The target is a response regulator transcription factor from Burkholderiales.

Target sequence: MTPVLHLVDDDLGFRRALARLLRALGHTVQEYGSAQEFLAVPSPAAGCLLLDVHMPGLSGLDLQARLAPHADSLPVIFITGQGDIPMSVRAIRAGAEDFLTKPVGRVVLVEAIERALARAERARATQERQAARAQLLARLSAREHEVALLLARGWLNKQVAAALGTTERTVKAHRSRIMEKLAIRSAVELARLLDQA

Starting nanobody, numbered sequentially along its chain: QLQLVESGGGLVQPGGSLRLSCEASGFTFSDLNMGWYRQAPGKQRELVAFIYRNGNAYYADSVKGRFTISRDNAKNTVYLQMNSLRPEDTAIYYCAASRFSGGRYKRYWGKGTPVTVSS

A model of the two together, with the target as the first chain:
């Protein structure tokens, strides 16, 4: 799937002209006439958000605030005719990748998009690693998970056995099943998996 | 395996010219967007010129009319022709590639080639 530039601007003329430019550059663009129209999409495609500040209803800053938990996975670039220095500082501090005033220089826009897409990819890669880790750990029984946590802390089998009220033989059996289920070969790998929570 | 190798930098007098080359190996070159960046001592790295895979090119205001970016897909190479060089063009110049592959976006950087413009 190709990253999508989500363009949210209530100015039809500007929005269409910018979308045409971005598509001519080879980008996939989805256009929205309002913040509400964008929020109605349940799972927007990966990419970045090109966002005007002043729109009827929810402003671009209101939309940014609602998307704050996803600031890295769907980075925001503001493109607006009505911005000032204090507003741009607030937007950047709230996690925006950039704040650009109209008319926008083309190399400035290209660079902002390149940064935003790289940021989104880093976040996507982290999210994929976390999801894969969660799926692996879900293979463990509740008891195996308890054993895995203690082994990851560097505890000896005897210490784990004492803490859980069982035998070293039973801990060794759990250790073997944990290693097999997680497709790992060492306690170091186990610690790495559990530490990335 | 995946490499960007710059060449063509050096020492030149003001008003002179240089041509930088960046050969990309290990890529499907026709799928890349390519850029030249520069970083002067004590300054942030800045985009100088960018060329999309479709051939459309864009330039920083400071170099418009003096620099030309081009690409040769047969040679897997992007070029930066730098004319009418000024002392303020002194920097390390970096080649960059942006790749889409399998729905993934990634930027790659060369090691840089130094350009010094001095009288």
């Amino acid at each position: 799937m190709t990253p999508v530039l989500h363009l949210v601007d209530d100015d039809l003329g500007f929005r269409r002209a910018l979308a045409r430019l971005l598509r001519a550059l080879g980008h996939t663009v989805q256009e929205y006439g309002s913040a509400q129209e964008f929020l109605a999409v349940p799972s927007p495609a990966a990419g970045c958000l090109l966002l005007d500040v002043h729109m009827p209803g929810l402003s671009g800053l209101d939309l940014q605030a609602r998307l704050a938990p996803h600031a890295d996975s769907l980075p925001v670039i503001f493109i607006t005719g009505q911005g000032d220095i204090p507003m741009s500082v607030r937007a950047i501090r709230a996690g925006a990748e950039d704040f650009l005033t109209k008319p926008v220089g083309r190399v400035v826009l290209v660079e902002a998009i390149e940064r935003a897409l790289a940021r989104a990819e880093r976040a996507r890669a982290t999210q994929e690693r976390q999801a894969a880790r969660a799926q692996l750990l879900a293979r463990l029984s509740a008891r195996e998970h308890e054993v895995a946590l203690l082994l990851a802390r560097g505890w000896l089998n005897k210490q784990v056995a004492a803490a859980l009220g069982t035998t070293e033989r039973t801990v060794k059996a759990h250790r073997s099943r944990i290693m097999e289920k997680l497709a790992i070969r060492s306690a170091v790998e186990l610690a790495r998996l559990l530490d990335q929570a | 395996q995946l490499q960007l190798v710059e060449s063509g930098g050096g020492l030149v007098q003001p008003g002179g010219s240089l041509r930088l080359s960046c050969e990309a190996s290990g890529f499907t070159f026709s799928d890349l967007n390519m850029g030249w960046y520069r970083q002067a001592p004590g300054k942030q790295r800045e985009l100088v010129a960018f060329i999309y895979r479709n051939g459309n090119a864009y330039y920083a205001d400071s170099v418009k009319g003096r620099f030309t970016i081009s690409r040769d897909n047969a040679k897997n190479t992007v070029y930066l022709q730098m004319n009418s060089l000024r002392p303020e063009d002194t920097a390390i110049y970096y080649c960059a590639a942006s790749r889409f592959s399998g729905g993934r976006y990634k930027r790659y950087w060369g090691k840089g080639t130094p350009v010094t413009v001095s009288s």

All structures and binding changes here are a computational model's predictions, not measurements.

## Design 1: threonine at 104

The starting nanobody serves as the template, and the first substitution is R to T at position 104, in CDR3. R104 forms salt bridges with the target's E121 and E128, while lying against the like-charged R124.

The design is far less likely to bind, by the model. No reliable arrangement of the complex emerges, probably because threonine is short and neutral and cannot replace the pairing with the glutamates.

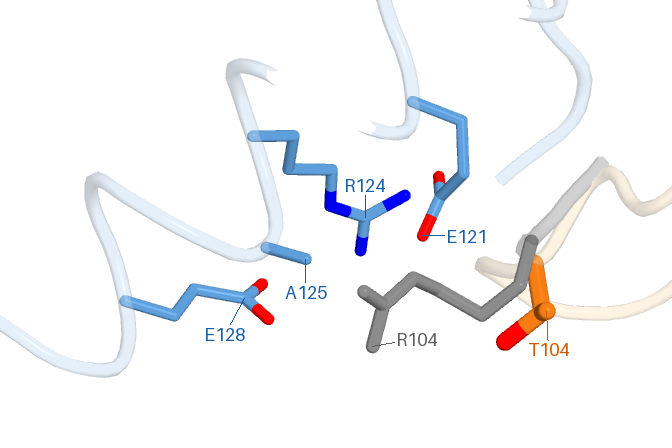
R to T at position 104, laid onto the template's pose, with the old side chain in gray, the new one in orange and target residues E121, R124 and E128 in blue. Throughout, dashed lines are the polar contacts of just the one model drawn; the text counts only contacts that most of the models share.

## Design 2: tyrosine at 104

R to Y at position 104 replaces the same arginine, the partner of the target's E121 and E128, with a large aromatic residue.

This is predicted to diminish binding sharply, and the nanobody's placement is uncertain. Since small and large neutral residues both fare poorly, the positive charge seems to matter more than bulk. The template keeps R104.

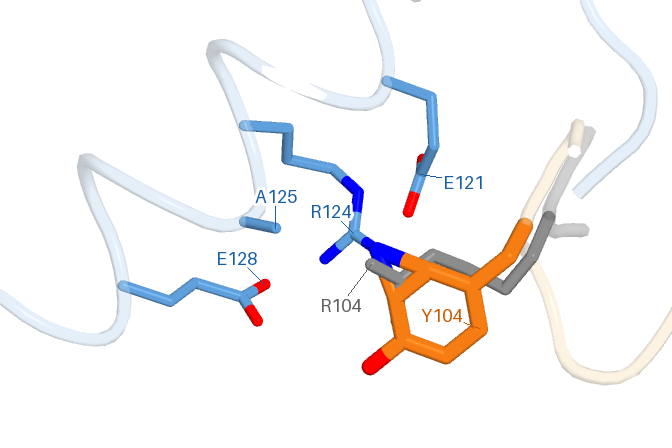
R to Y at position 104, beside target residues E121, R124 and E128.

## Design 3: isoleucine at 52

In CDR2, the substitution is Y to I at position 52. The tyrosine rests against the target's L25, H27 and V110 and forms a hydrogen bond with H27.

By the model, binding becomes much less likely. The new contacts cannot be assigned, but isoleucine, though hydrophobic, has neither a flat ring nor a hydroxyl, and either loss could be responsible.

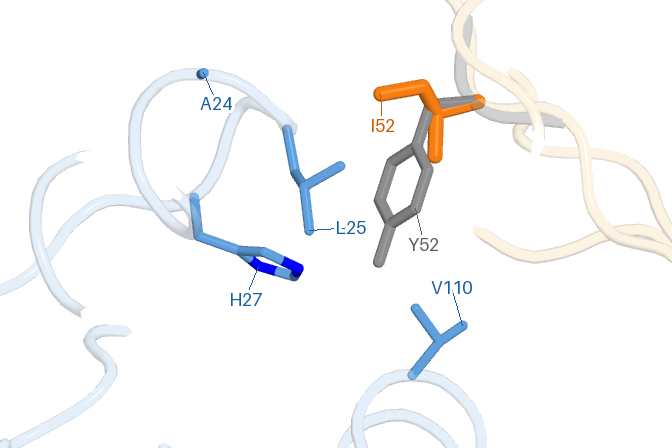
Y to I at position 52, superimposed on the template's pose, with target residues L25, H27 and V110.

## Design 4: glycine at 105

Y to G at position 105 removes a CDR3 side chain that lies across E114, L117 and A118 on a target helix and hydrogen-bonds to E114.

The substitution is predicted to diminish binding greatly, leaving no well-defined complex. Glycine presumably leaves this stretch of helix uncovered, and it may also loosen the loop.

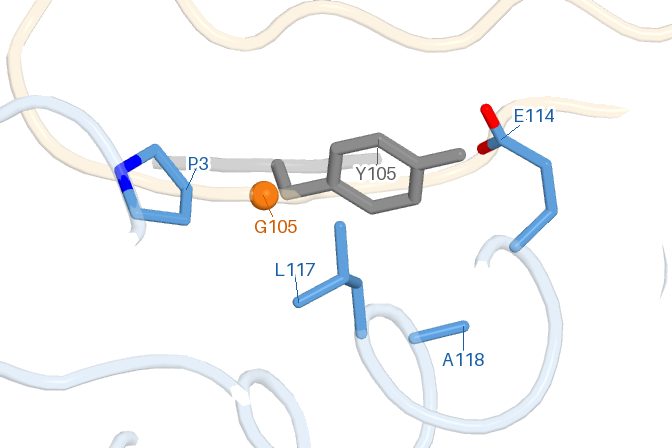
Y to G at position 105, with target residues E114, L117 and A118.

## Design 5: tyrosine at 33

The substitution N to Y at position 33 enlarges a CDR1 residue that only grazes the target's E114.

The model rates this nanobody far less likely to bind and cannot place it with confidence. So slight an original contact explains little, although there may simply be no room for a ring.

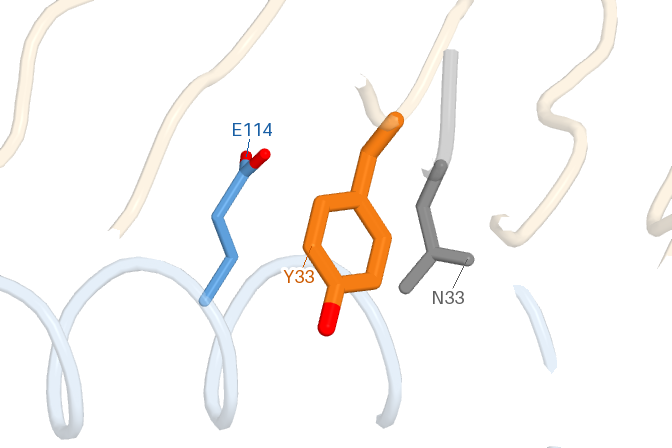
N to Y at position 33, near the target's E114.

## Design 6: arginine at 98

S to R at position 98 puts a long, positive side chain into CDR3, where serine donates a hydrogen bond to the target's E114.

Predicted binding is strongly diminished, and no dependable structure results. Arginine complements glutamate in charge, but it probably cannot fit where a small hydroxyl already reaches the carboxylate.

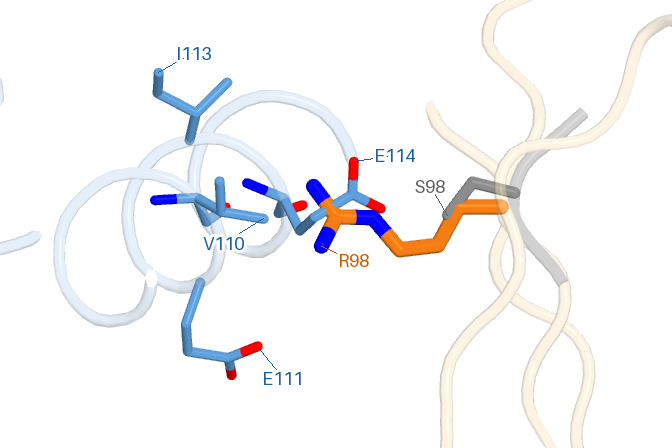
S to R at position 98, overlaid on the template's pose, with target residues V110, E111, I113 and E114.

## Design 7: isoleucine at 103

G to I at position 103 adds a branched, hydrophobic side chain to CDR3. The glycine uses its backbone to form a hydrogen bond with the target's R124.

This design is much less likely to bind, by the model, and its contacts are unresolved. Branching next to the backbone may distort the loop, or a nonpolar group may be ill suited to the charged surroundings.

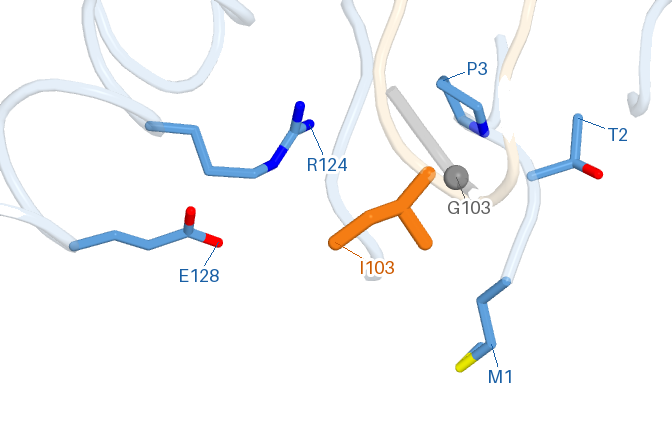
G to I at position 103, with target residues M1, P3, R124 and E128.

## Design 8: histidine at 98

With S to H at position 98, an imidazole ring replaces the hydroxyl that bonds to the target's E114.

The change is predicted to diminish binding severely, with no clear docking geometry. Histidine and arginine can both donate hydrogen bonds, so their shared outcome suggests a limit on size. S98 stays in the template.

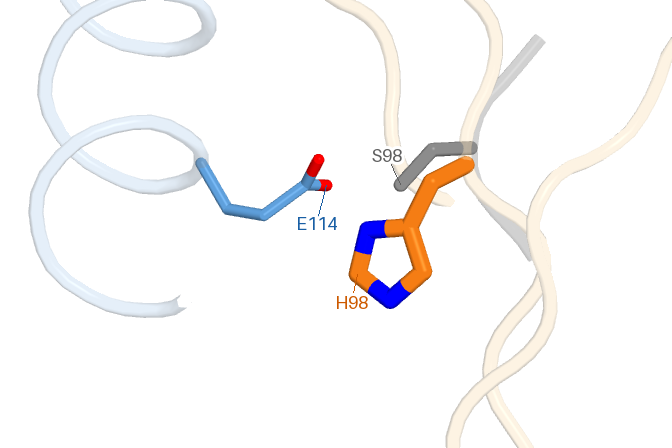
S to H at position 98, laid onto the template's pose beside the target's E114.

## Design 9: phenylalanine at 52

Y to F at position 52 keeps the ring that meets the target's L25, H27 and V110 and removes the hydroxyl, tyrosine's means of bonding to H27.

The nanobody becomes far less likely to bind, by the model, which offers no trustworthy complex. Because the two residues differ by a single oxygen atom, the result points to the hydrogen bond as an important part of recognition.

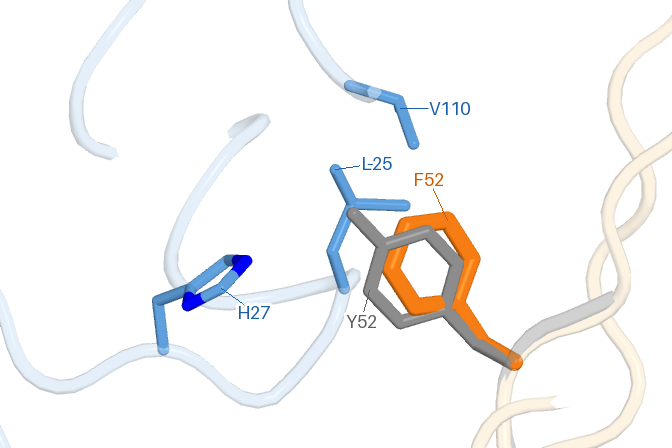
Y to F at position 52, superimposed on the template's pose, with target residues L25, H27 and V110.

## Design 10: methionine at 54

The substitution N to M at position 54 alters a CDR2 residue that forms a hydrogen bond with the backbone of the target's A24.

Methionine is predicted to diminish binding by a wide margin, and the interface is left undefined. A likely cause is that its thioether cannot donate a hydrogen bond as the asparagine amide can.

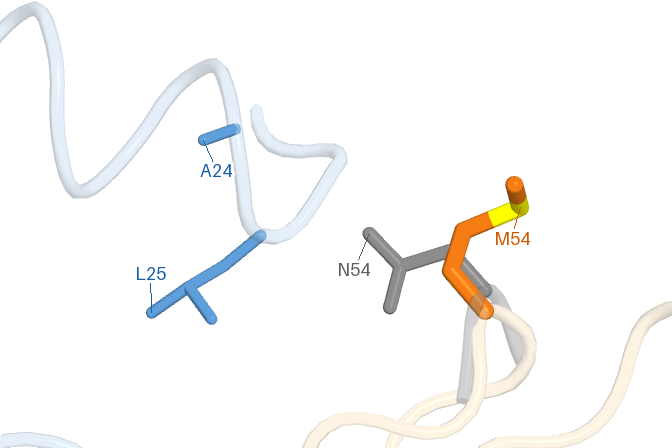
N to M at position 54, with target residues A24 and L25.

## Design 11: lysine at 52

Y to K at position 52 places a flexible, charged chain where the ring contacts the target's L25, H27 and V110.

Binding is far less likely, by the model, and no convincing arrangement appears. A charge is probably costly beside leucine and valine. Taken together, the variants at this position suggest a need for both ring and hydroxyl, and the template retains Y52.

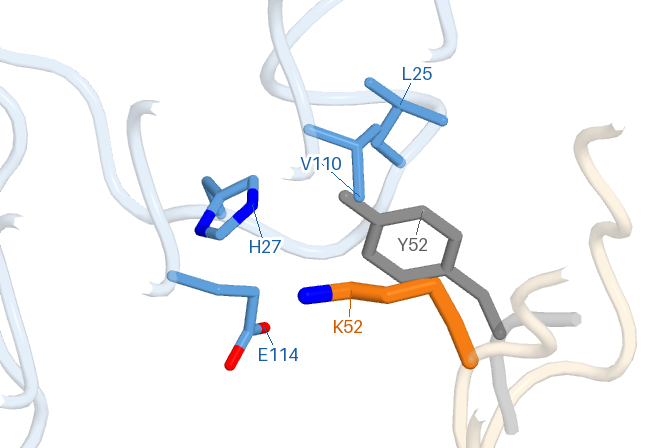
Y to K at position 52, with target residues L25, H27, V110 and E114.

## Design 12: leucine at 105

Y to L at position 105 puts an aliphatic side chain in place of the tyrosine that bonds to the target's E114 and covers L117 and A118.

The model predicts greatly diminished binding and leaves the new contacts in doubt. Leucine supplies nonpolar bulk that glycine lacks, so bulk alone appears insufficient. The site probably needs the ring's shape, the hydroxyl or both.

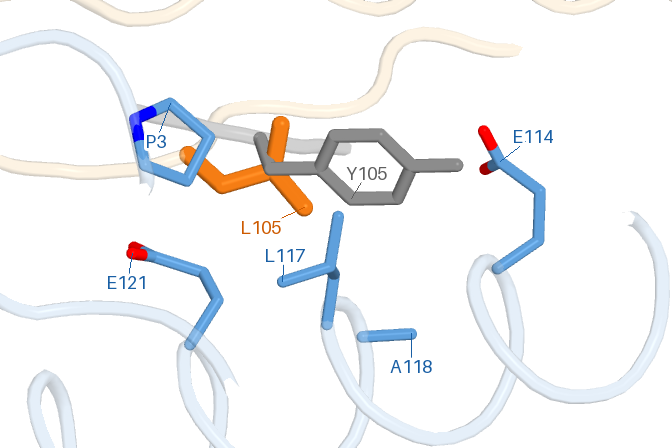
Y to L at position 105, with target residues E114, L117, A118 and E121.

## Design 13: aspartate at 103

G to D at position 103 adds a short, acidic side chain to the residue whose backbone bonds to the target's R124.

The design is more likely to bind, by the model, and becomes the template. D103 preserves the backbone hydrogen bond, adds a salt bridge with R124 and rests against the target's M1. Glycine is evidently dispensable, and the contrast with isoleucine suggests that a polar side chain suits this charged region.

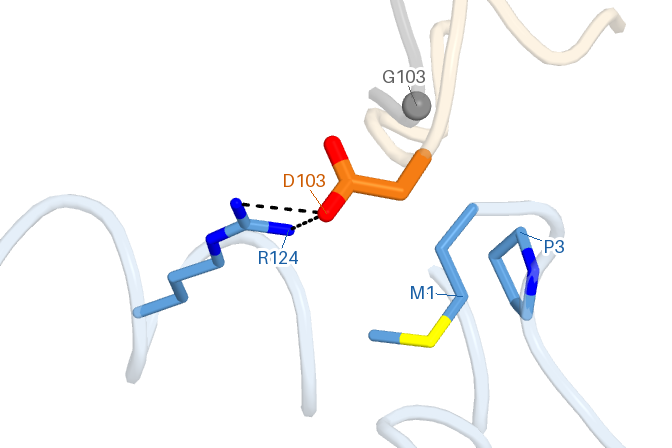
G to D at position 103, with target residues M1, P3 and R124.

## Design 14: tyrosine at 100

On the template carrying D103, F to Y at position 100 adds a hydroxyl to a CDR3 ring that lies against the target's P3 and L117.

This is predicted to boost binding greatly, and Y100 is carried forward. The ring now contacts the target's H27 and L117, and a hydrogen bond forms with E114. Adding a polar contact while keeping aromatic packing plausibly explains the gain, although the bond is not present in every modelled complex containing Y100.

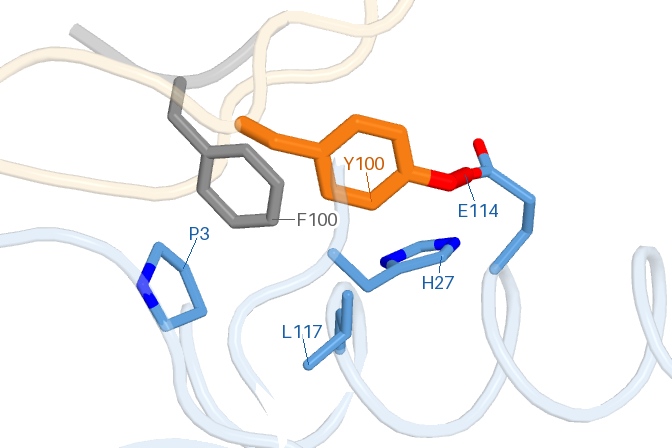
F to Y at position 100, with target residues P3, H27, E114 and L117.

## Design 15: leucine at 58

Y to L at position 58 is made in CDR2 of the template with D103 and Y100. The tyrosine touches the target's L25, R106 and V107 without forming a hydrogen bond.

By the model, the leucine variant is more likely to bind, making it the new template. L58 sits against the target's R106 and V110, and the nanobody's N56 gains a hydrogen bond to the backbone of the target's A24. The smaller side chain may let CDR2 settle more closely, so part of the benefit could be indirect.

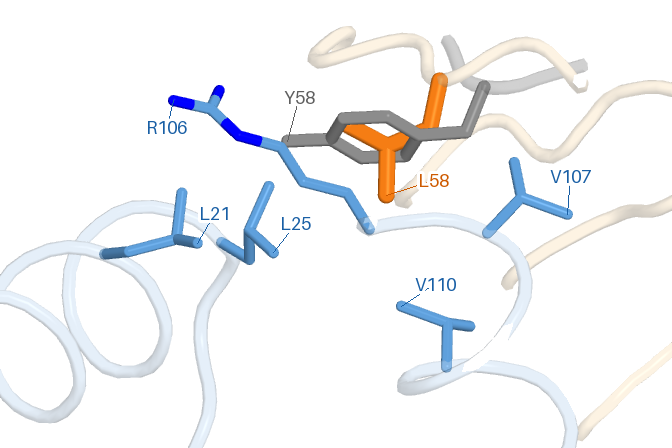
Y to L at position 58, with target residues L25, R106, V107 and V110.

## Design 16: glutamine at 103

D to Q at position 103 exchanges an acid for a longer, neutral amide. In the current template, D103 forms a salt bridge with the target's R124 and a backbone-to-backbone hydrogen bond with its M1.

The design is about as likely to bind as the template, by the model, so D103 stays. Q103 keeps the bond to M1, packs against that residue and engages R124 through a backbone hydrogen bond. The bond from the nanobody's Y100 to the target's E114 also reappears. These contacts may offset the lost salt bridge, which suggests that a negative charge is optional here.

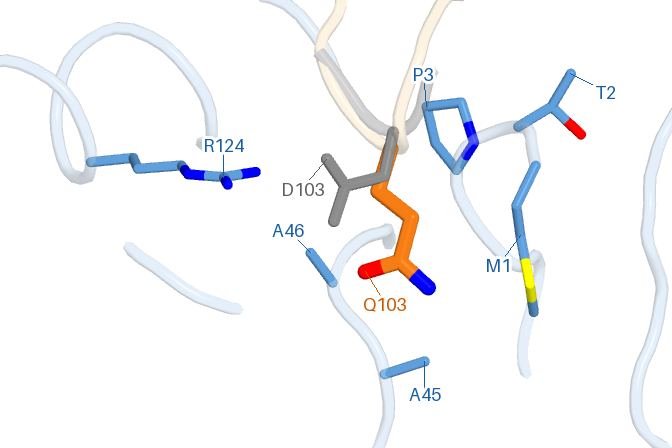
D to Q at position 103, with target residues M1, T2, P3 and R124.

## The resulting nanobody

Design 15 is the best overall, combining G to D at position 103, F to Y at position 100 and Y to L at position 58. By the model, it is far more likely to bind than the starting nanobody, and its interface is predicted with confidence.

Final sequence: QLQLVESGGGLVQPGGSLRLSCEASGFTFSDLNMGWYRQAPGKQRELVAFIYRNGNALYADSVKGRFTISRDNAKNTVYLQMNSLRPEDTAIYYCAASRYSGDRYKRYWGKGTPVTVSS

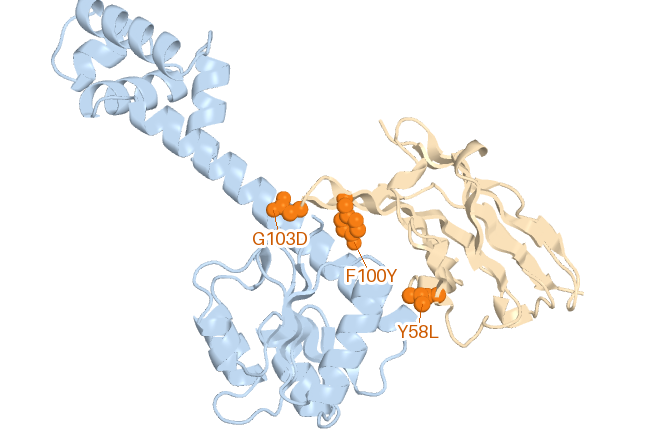
The whole final complex, with the target in pale blue, the nanobody in pale orange and the side chains that differ from the start as orange spheres.

The predictions favor a CDR3 that matches the target's acidic helix, with a small hydrogen-bond donor at 98 for E114, tyrosine at 105 across E114, L117 and A118, and arginine at 104 for E121 and E128. They prefer tyrosine to phenylalanine at 100, beside the target's L117. At 103 they favor a polar residue, either aspartate or glutamine, facing the target's M1 and R124.

In CDR2, the favored pattern is tyrosine at 52 for the target's L25, H27 and V110, asparagine at 54 for the backbone of A24, and leucine at 58 against R106 and V110. The nanobody's Y37, L47, F50, N56 and R107 also make contacts, but no substitution tests them.

The predictions argue against removing the charge at 104, giving up tyrosine at 52 or 105, introducing bulk at 33 or 98, and placing a hydrophobic side chain such as methionine at 54 or isoleucine at 103.